Researcher: The target is an HTH cro/C1-type domain-containing protein from Odoribacteraceae, possibly just one domain of it, and the starting design is an 89-residue minibinder.

Target: MRTETDLYVIEKVKEIRIKQGFTQEALSFALNKTRNFINVREAGPKKYNVEHLNQIAKILKCSARDFLPEKPI

Starting design: HHHHNSRTDRILRIILIILRPLRRIIAFLLRIVDPGSRLARILREAKDRVDNAQYKIVYDLYGPLAAAAQYPDGDGEEDEEVAAALAAQ

Modelled complex:
Amino acid sequence: MRTETDLYVIEKVKEIRIKQGFTQEALSFALNKTRNFINVREAGPKKYNVEHLNQIAKILKCSARDFLPEKPI
Amino acid sequence: HHHHNSRTDRILRIILIILRPLRRIIAFLLRIVDPGSRLARILREAKDRVDNAQYKIVYDLYGPLAAAAQYPDGDGEEDEEVAAALAAQ
């Protein structure tokens, strides 16, 4: 079950993904996943774990810290 | 899982059928337009919206297990464990 924090992270990843010009499918393939890896998190029930965020940050050329809220929520 | 009436289910099935060729057309156009163009940005957003709609419609019509089966995410251990189990047979 996704928490408020999980949804915040998903939205931040989406924001930066779009800014960097990636479709959901393109980012999914860059992670060596199926075309739906990003899609089932943005639209569906899944969430990112910490290692996912690390690998996404490498591809999007940002820090995994950029996906987290500054203060607890 | 959602309870739908039969008209809603028919409409969702029709949309799902239309989304397949639409996705292919958008994907093709993205291969030939300038990636930095405004048109490319619109097409990327459109493709994501189609992918989200396909997932959500299957989820609504057939439930979360069917959606996961039709649109697997390829996330590591589950896929690797299934592949390893099949290879062991």

How does the binder sit?

Modeller: Mainly on its second helix and a later loop. Along that helix, binder R44 lies against target G21 and T23, K47 pairs with target E25, D48 with target R17, and D51 with target R35. Binder N52 hydrogen-bonds to target Q24 and N39, while Y55 covers target V40, G44 and P45. In the loop, binder D73 and D75 meet the target's basic K33, R41 and K46. From the first helix, binder R23 also reaches target E25. All the structures and effects here are computed, and none is confirmed by experiment.

Researcher: What does A69E/E81D do to the binder?

Modeller: It is predicted to diminish binding sharply, and no reliable pose emerges. Neither A69 in helix 3 nor E81 in helix 4 has a steady target contact in the starting design, so the contacts offer no explanation. One change adds a negative charge and the other shortens an acid, but this step cannot separate their effects.

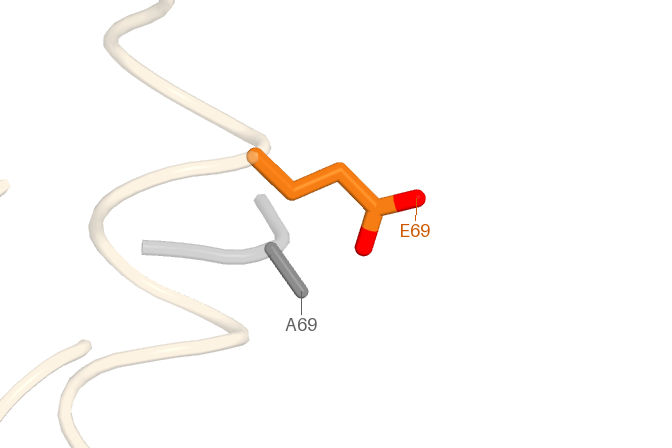
Binder change A69E laid onto the earlier pose, with the old side chain gray and the new one orange; target residues, blue in these close-ups, are too distant to appear. Dashes in these pictures mark polar contacts in a single prediction; the description keeps to bonds found in a majority of the models.

Researcher: What about D9A?

Modeller: Predicted affinity is higher, and this becomes the baseline. Position 9, in helix 1, makes no steady target contact with either side chain. Elsewhere, binder Y55 gains packing against target A43, and binder D51 loses its backbone hydrogen bond to target N39. Alanine favors helices more than aspartate does, so the benefit may come indirectly through the binder's fold.

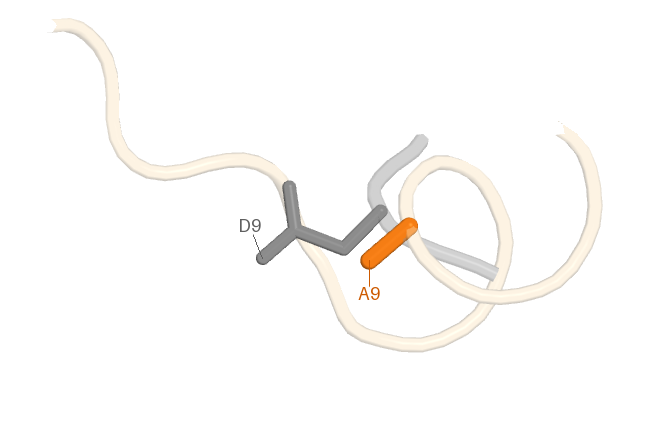
Binder change D9A, with no target residue near enough to show.

Researcher: And T8R/N52D on that baseline?

Modeller: That variant is predicted to bind far more weakly, with no dependable pose. T8, in helix 1, has no steady contact, but binder N52 hydrogen-bonds to target Q24 and N39 and rests against A43. Aspartate keeps the shape while replacing a hydrogen-bond donor with a charge. That could upset the network, though T8R may contribute too.

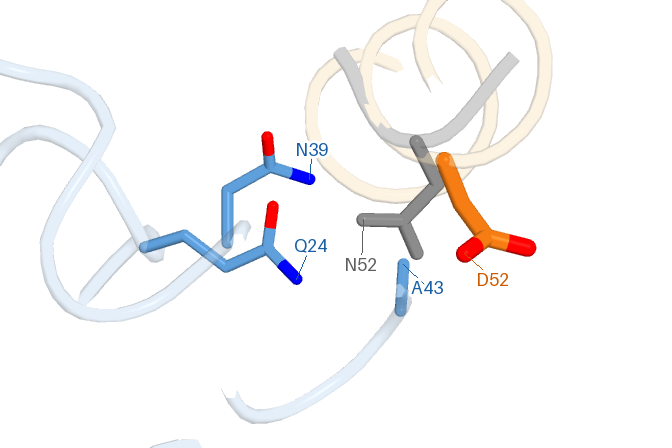
Binder change N52D laid onto the earlier pose, beside target Q24, N39 and A43.

Researcher: How does Y55R/D73T fare?

Modeller: Predicted affinity is much lower, and the binder's placement becomes uncertain. Arginine replaces the ring covering target V40, A43, G44 and P45, putting a charge on a largely nonpolar patch. Threonine removes the loop acid that pairs with target R41 and K46. Either loss could plausibly do it.

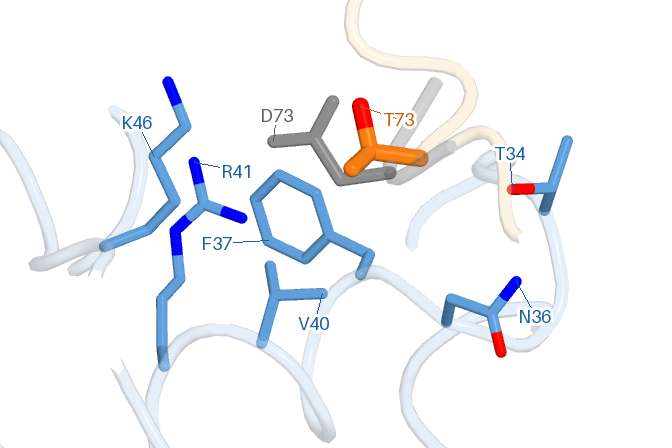
Binder change D73T, with target T34, N36, F37, V40, R41 and K46.

Researcher: What happens with E81D alone?

Modeller: It is predicted to diminish binding. The shorter acid in helix 4 packs against target P45, where glutamate had no steady contact, while binder Y55 loses touch with target A43. The new contact may reflect a less favorable seating of the binder.

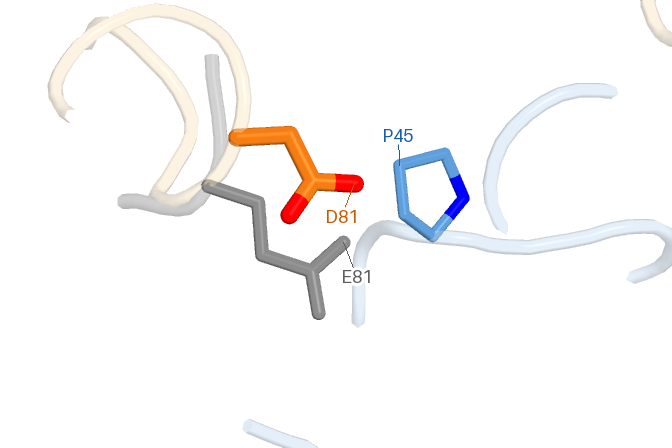
Binder change E81D beside target P45.

Researcher: And R23K, in helix 1?

Modeller: It is predicted to weaken binding greatly, leaving no trustworthy pose. Binder R23 forms a salt bridge with target E25 and lies against target R35 despite their like charges. Lysine keeps the charge, so arginine's reach and flat, hydrogen-bonding tip probably matter.

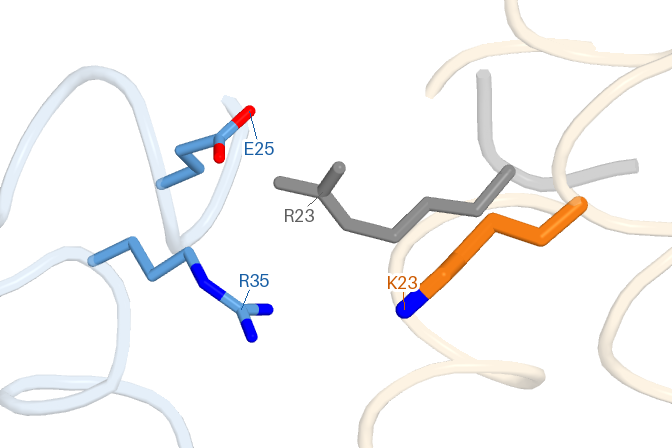
Binder change R23K with target E25 and R35.

Researcher: What does A66E do?

Modeller: The design is predicted to bind much more weakly. Neither side chain at this helix 3 position contacts the target steadily, and the only loss is binder Y55's packing on target A43. That hardly explains so large an effect, though a bigger, charged residue might disturb the binder's own packing.

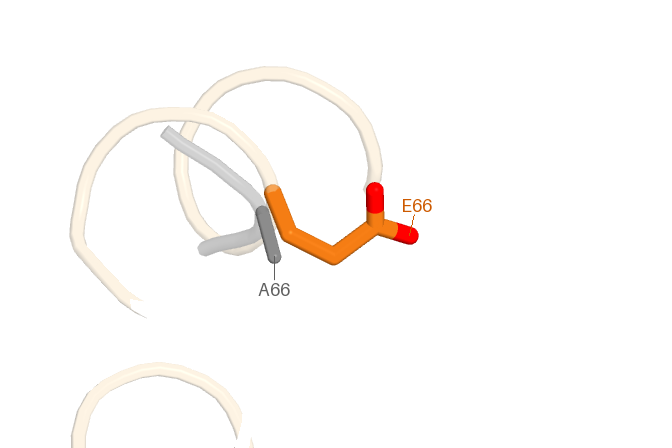
Binder change A66E, with no target residue close enough to draw.

Researcher: How about K47I/Q54R, both in helix 2?

Modeller: Predicted affinity is about the same, so the baseline stays. Position 47 trades its salt bridge with target E25 for packing against target T23. Binder Q54 only grazes target R35, and arginine there makes no steady contact. Binder P72 gains a backbone hydrogen bond to target N36, while binder R23 stops packing on target R35. The lysine's salt bridge seems replaceable, at least in this combination.

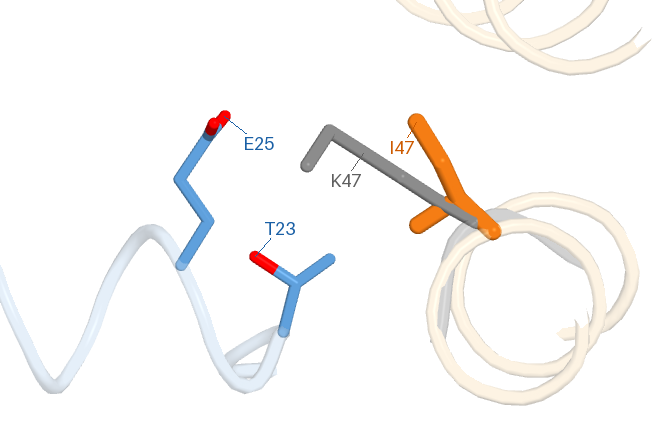
Binder change K47I with target T23 and E25.

Researcher: And A69E by itself?

Modeller: It is predicted to bind more weakly. Position 69 still has no steady target contact, and binder Y55 again loses target A43. As at position 66, glutamate in helix 3 may act indirectly. Both changes from the first step are thus unfavorable separately on this baseline.

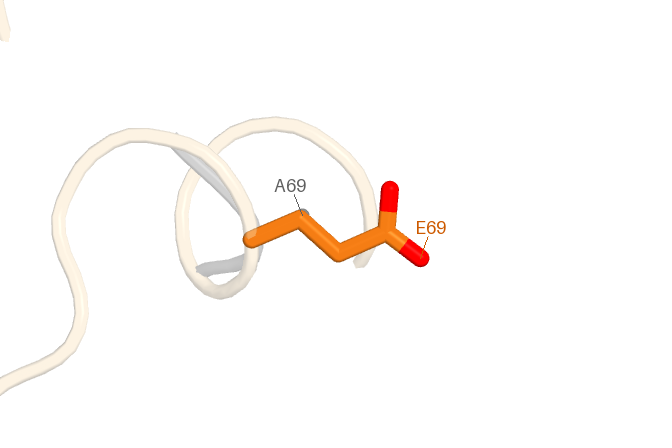
Binder change A69E, with no target residue within drawing range.

Researcher: What does R23Y give?

Modeller: Far lower predicted affinity, without a reliable pose. Tyrosine offers a flat surface but cannot form the salt bridge to target E25. Taken with the lysine result, this suggests the site needs arginine's charge and geometry together.

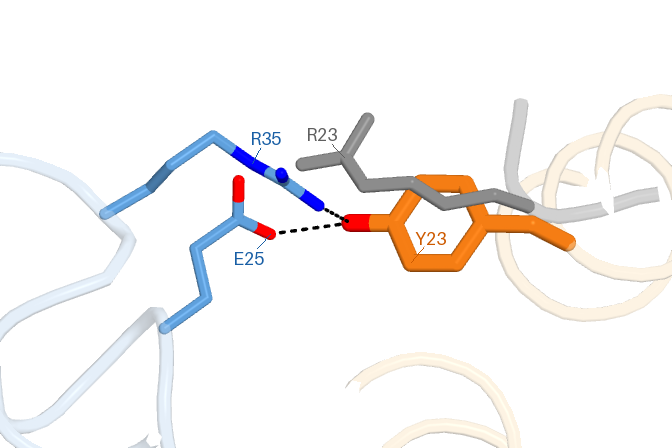
Binder change R23Y beside target E25 and R35.

Researcher: What about K56Q/G76P?

Modeller: The pair is predicted to leave binding essentially unchanged, and is not kept. In helix 2, glutamine hydrogen-bonds to the backbone of target A43, where lysine packed against that residue. Loop position 76 has no steady contact either way. Binder E78 gains packing and a salt bridge with target K46, while binder D75 loses its bridge to target R41, so gains and losses may cancel. Binder Y55 also loses target A43, so that contact alone cannot account for the outcomes.

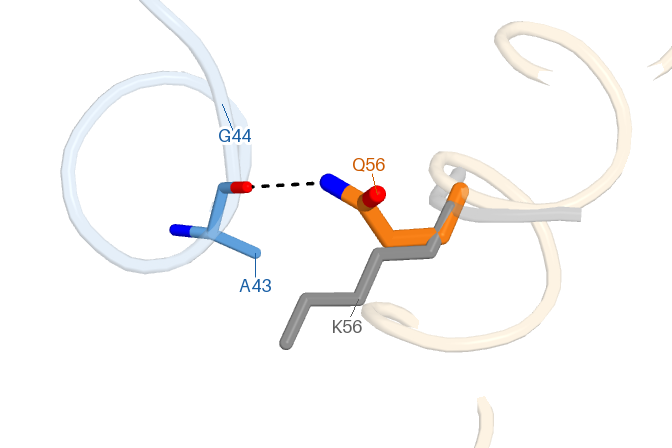
Binder change K56Q with target A43 and G44.

Researcher: And P72R, in the loop?

Modeller: It is predicted to diminish binding severely, and no convincing pose remains. Binder P72 hydrogen-bonds to target T34 through its backbone. Arginine could do so too, but it lacks proline's rigidity and brings positive charge toward a basic surface. Either could unsettle the loop.

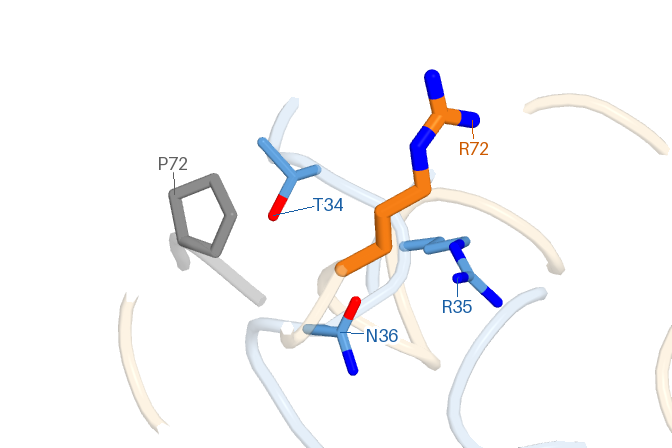
Binder change P72R laid onto the earlier pose, near target T34, R35 and N36.

Researcher: What is the effect of D79P?

Modeller: Predicted affinity is much lower. Binder D79, in helix 4, only brushes target P45 and K46, and proline makes no steady contact. Further away, binder D48 loses packing on target T23, and binder Y55 on target A43. Proline's restricted backbone may reshape this stretch and shift the whole binder.

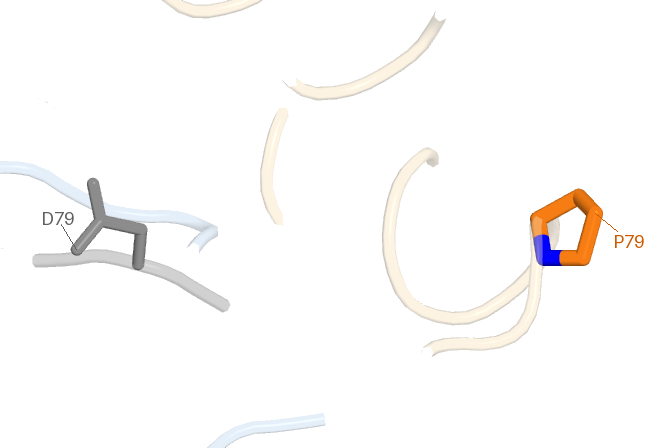
Binder change D79P, with the old binder laid onto the new pose and no target residue near enough to show.

Researcher: How does Y55F/E77R compare?

Modeller: It is predicted to bind far more weakly. Phenylalanine still covers target V40, G44 and P45, but not A43. In helix 4, binder E77 has a backbone hydrogen bond to target K46, whereas arginine makes no steady contact. Reversing the charge beside that lysine is a plausible cause, but the missing tyrosine hydroxyl cannot be ruled out.

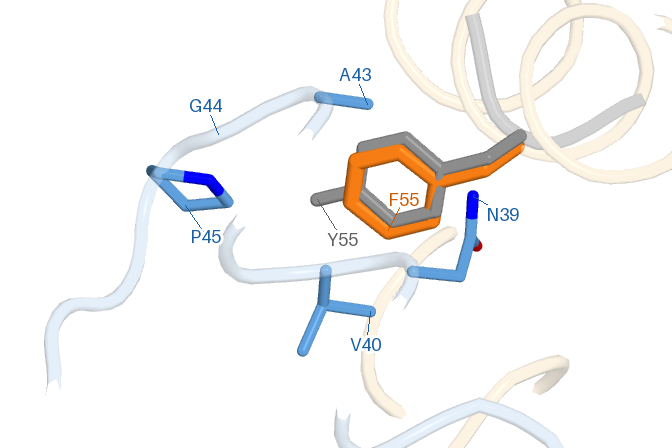
Binder change Y55F with target N39, V40, A43, G44 and P45.

Researcher: And K47L/D73E?

Modeller: That is predicted to diminish binding. Leucine gives up target E25 and packs against target T23, as isoleucine did. Glutamate at 73 keeps the salt bridge to target R41, but loses the one to K46 and the backbone hydrogen bond to T34. Binder D75 also loses its contacts with target F37 and R41. The longer acid seems to fit the loop poorly, although this step does not isolate it.

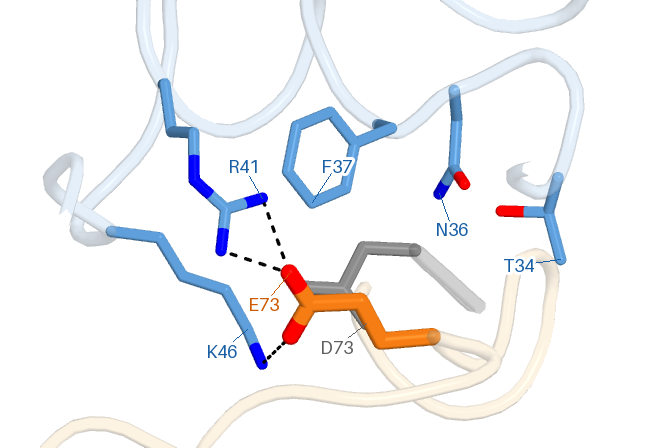
Binder change D73E with target T34, N36, F37, R41 and K46.

Researcher: What does D51N do?

Modeller: Predicted affinity is drastically lower, with no dependable pose. In the baseline, this helix 2 aspartate only skims target Q24, E25, R35 and N39. Asparagine is nearly the same size but neutral, so the charge near target R35 may matter more than those light contacts suggest.

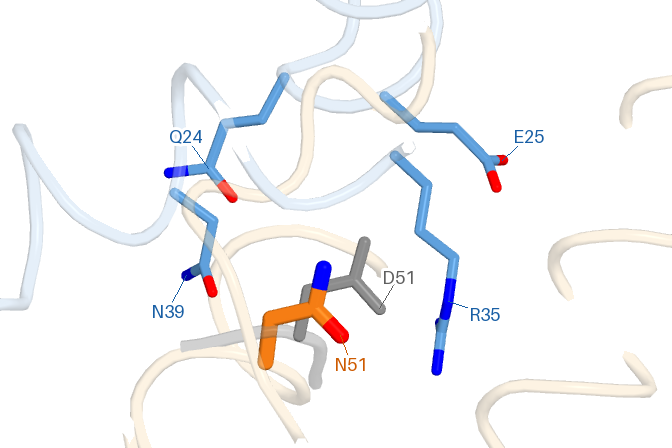
Binder change D51N laid onto the earlier pose, among target Q24, E25, R35 and N39.

Researcher: How about N52L/D79E?

Modeller: The variant is predicted to bind much more weakly, and its pose is unresolved. Leucine's side chain cannot make binder N52's hydrogen bonds to target Q24 and N39, while D79E lengthens an acid at the interface's edge. As with N52D, losing the amide is the likelier cause, but neither replacement appears alone.

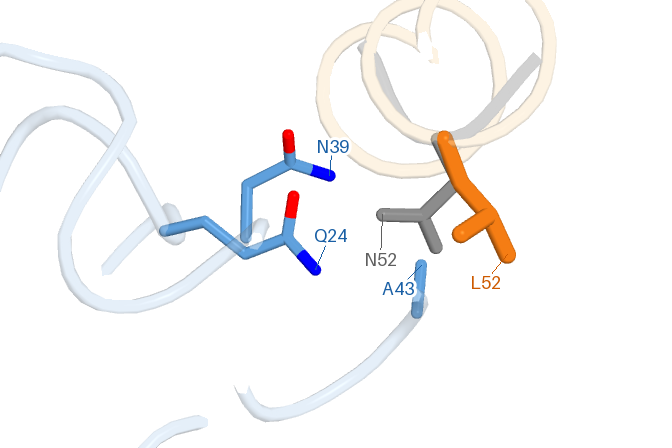
Binder change N52L laid onto the earlier pose, with target Q24, N39 and A43.

Researcher: And K47L/V58F?

Modeller: It is predicted to boost binding and becomes the baseline. Leucine again swaps the salt bridge with target E25 for packing on target T23. Position 58, further along helix 2, has no steady target contact before or after. Binder P72 gains a backbone hydrogen bond to target N36, and binder R23 stops packing on target R35. Those same shifts accompany the neutral K47I/Q54R, so they don't fully explain the gain. Phenylalanine might help the binder's internal packing, but neither change can take sole credit.

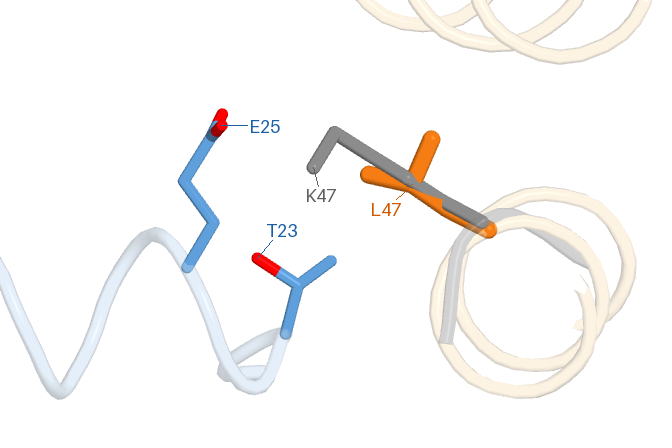
Binder change K47L with target T23 and E25.

Researcher: Which design is best overall?

Modeller: The one carrying D9A/K47L/V58F. It is predicted to bind far more tightly than the start, with a confidently modelled interface.

Final design: HHHHNSRTARILRIILIILRPLRRIIAFLLRIVDPGSRLARILREALDRVDNAQYKIFYDLYGPLAAAAQYPDGDGEEDEEVAAALAAQ

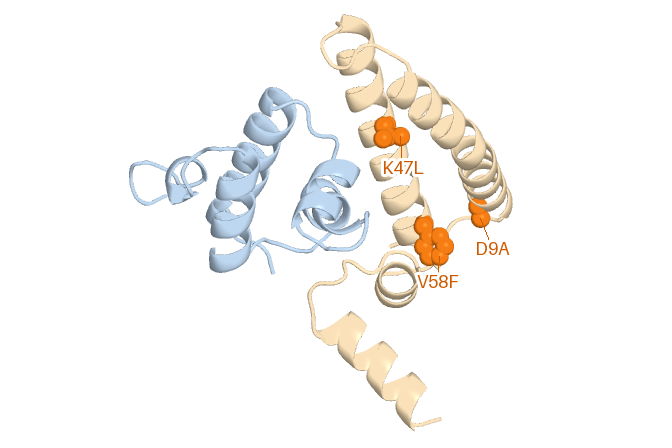
The final complex, with the target pale blue, the binder pale orange and the side chains that differ from the start as orange spheres.

Researcher: So what does this target want from a binder?

Modeller: The predictions favor a helix that combines polar pairing with nonpolar packing. Binder D48 meets target R17, the amide of N52 bridges target Q24 and N39, and Y55's ring covers target V40, A43, G44 and P45. Binder R44 and L47 lie against target T23, although R44 and D48 are never varied. Single changes support keeping arginine at 23, facing target E25, and aspartate at 51, near target R35.

They also favor a proline at 72 followed by an acidic stretch. The loop's backbone bonds to target T34 and N36, while binder D73, D75 and E78 complement target K33, R41 and K46. Away from the interface, alanine at 9 is favored, and phenylalanine at 58 is favored together with leucine at 47.

The predictions argue against positive charge in or beside that loop, glutamate at 66 or 69, and proline at 79. Even conservative swaps deserve caution, since R23K, D51N and E81D each lower predicted affinity.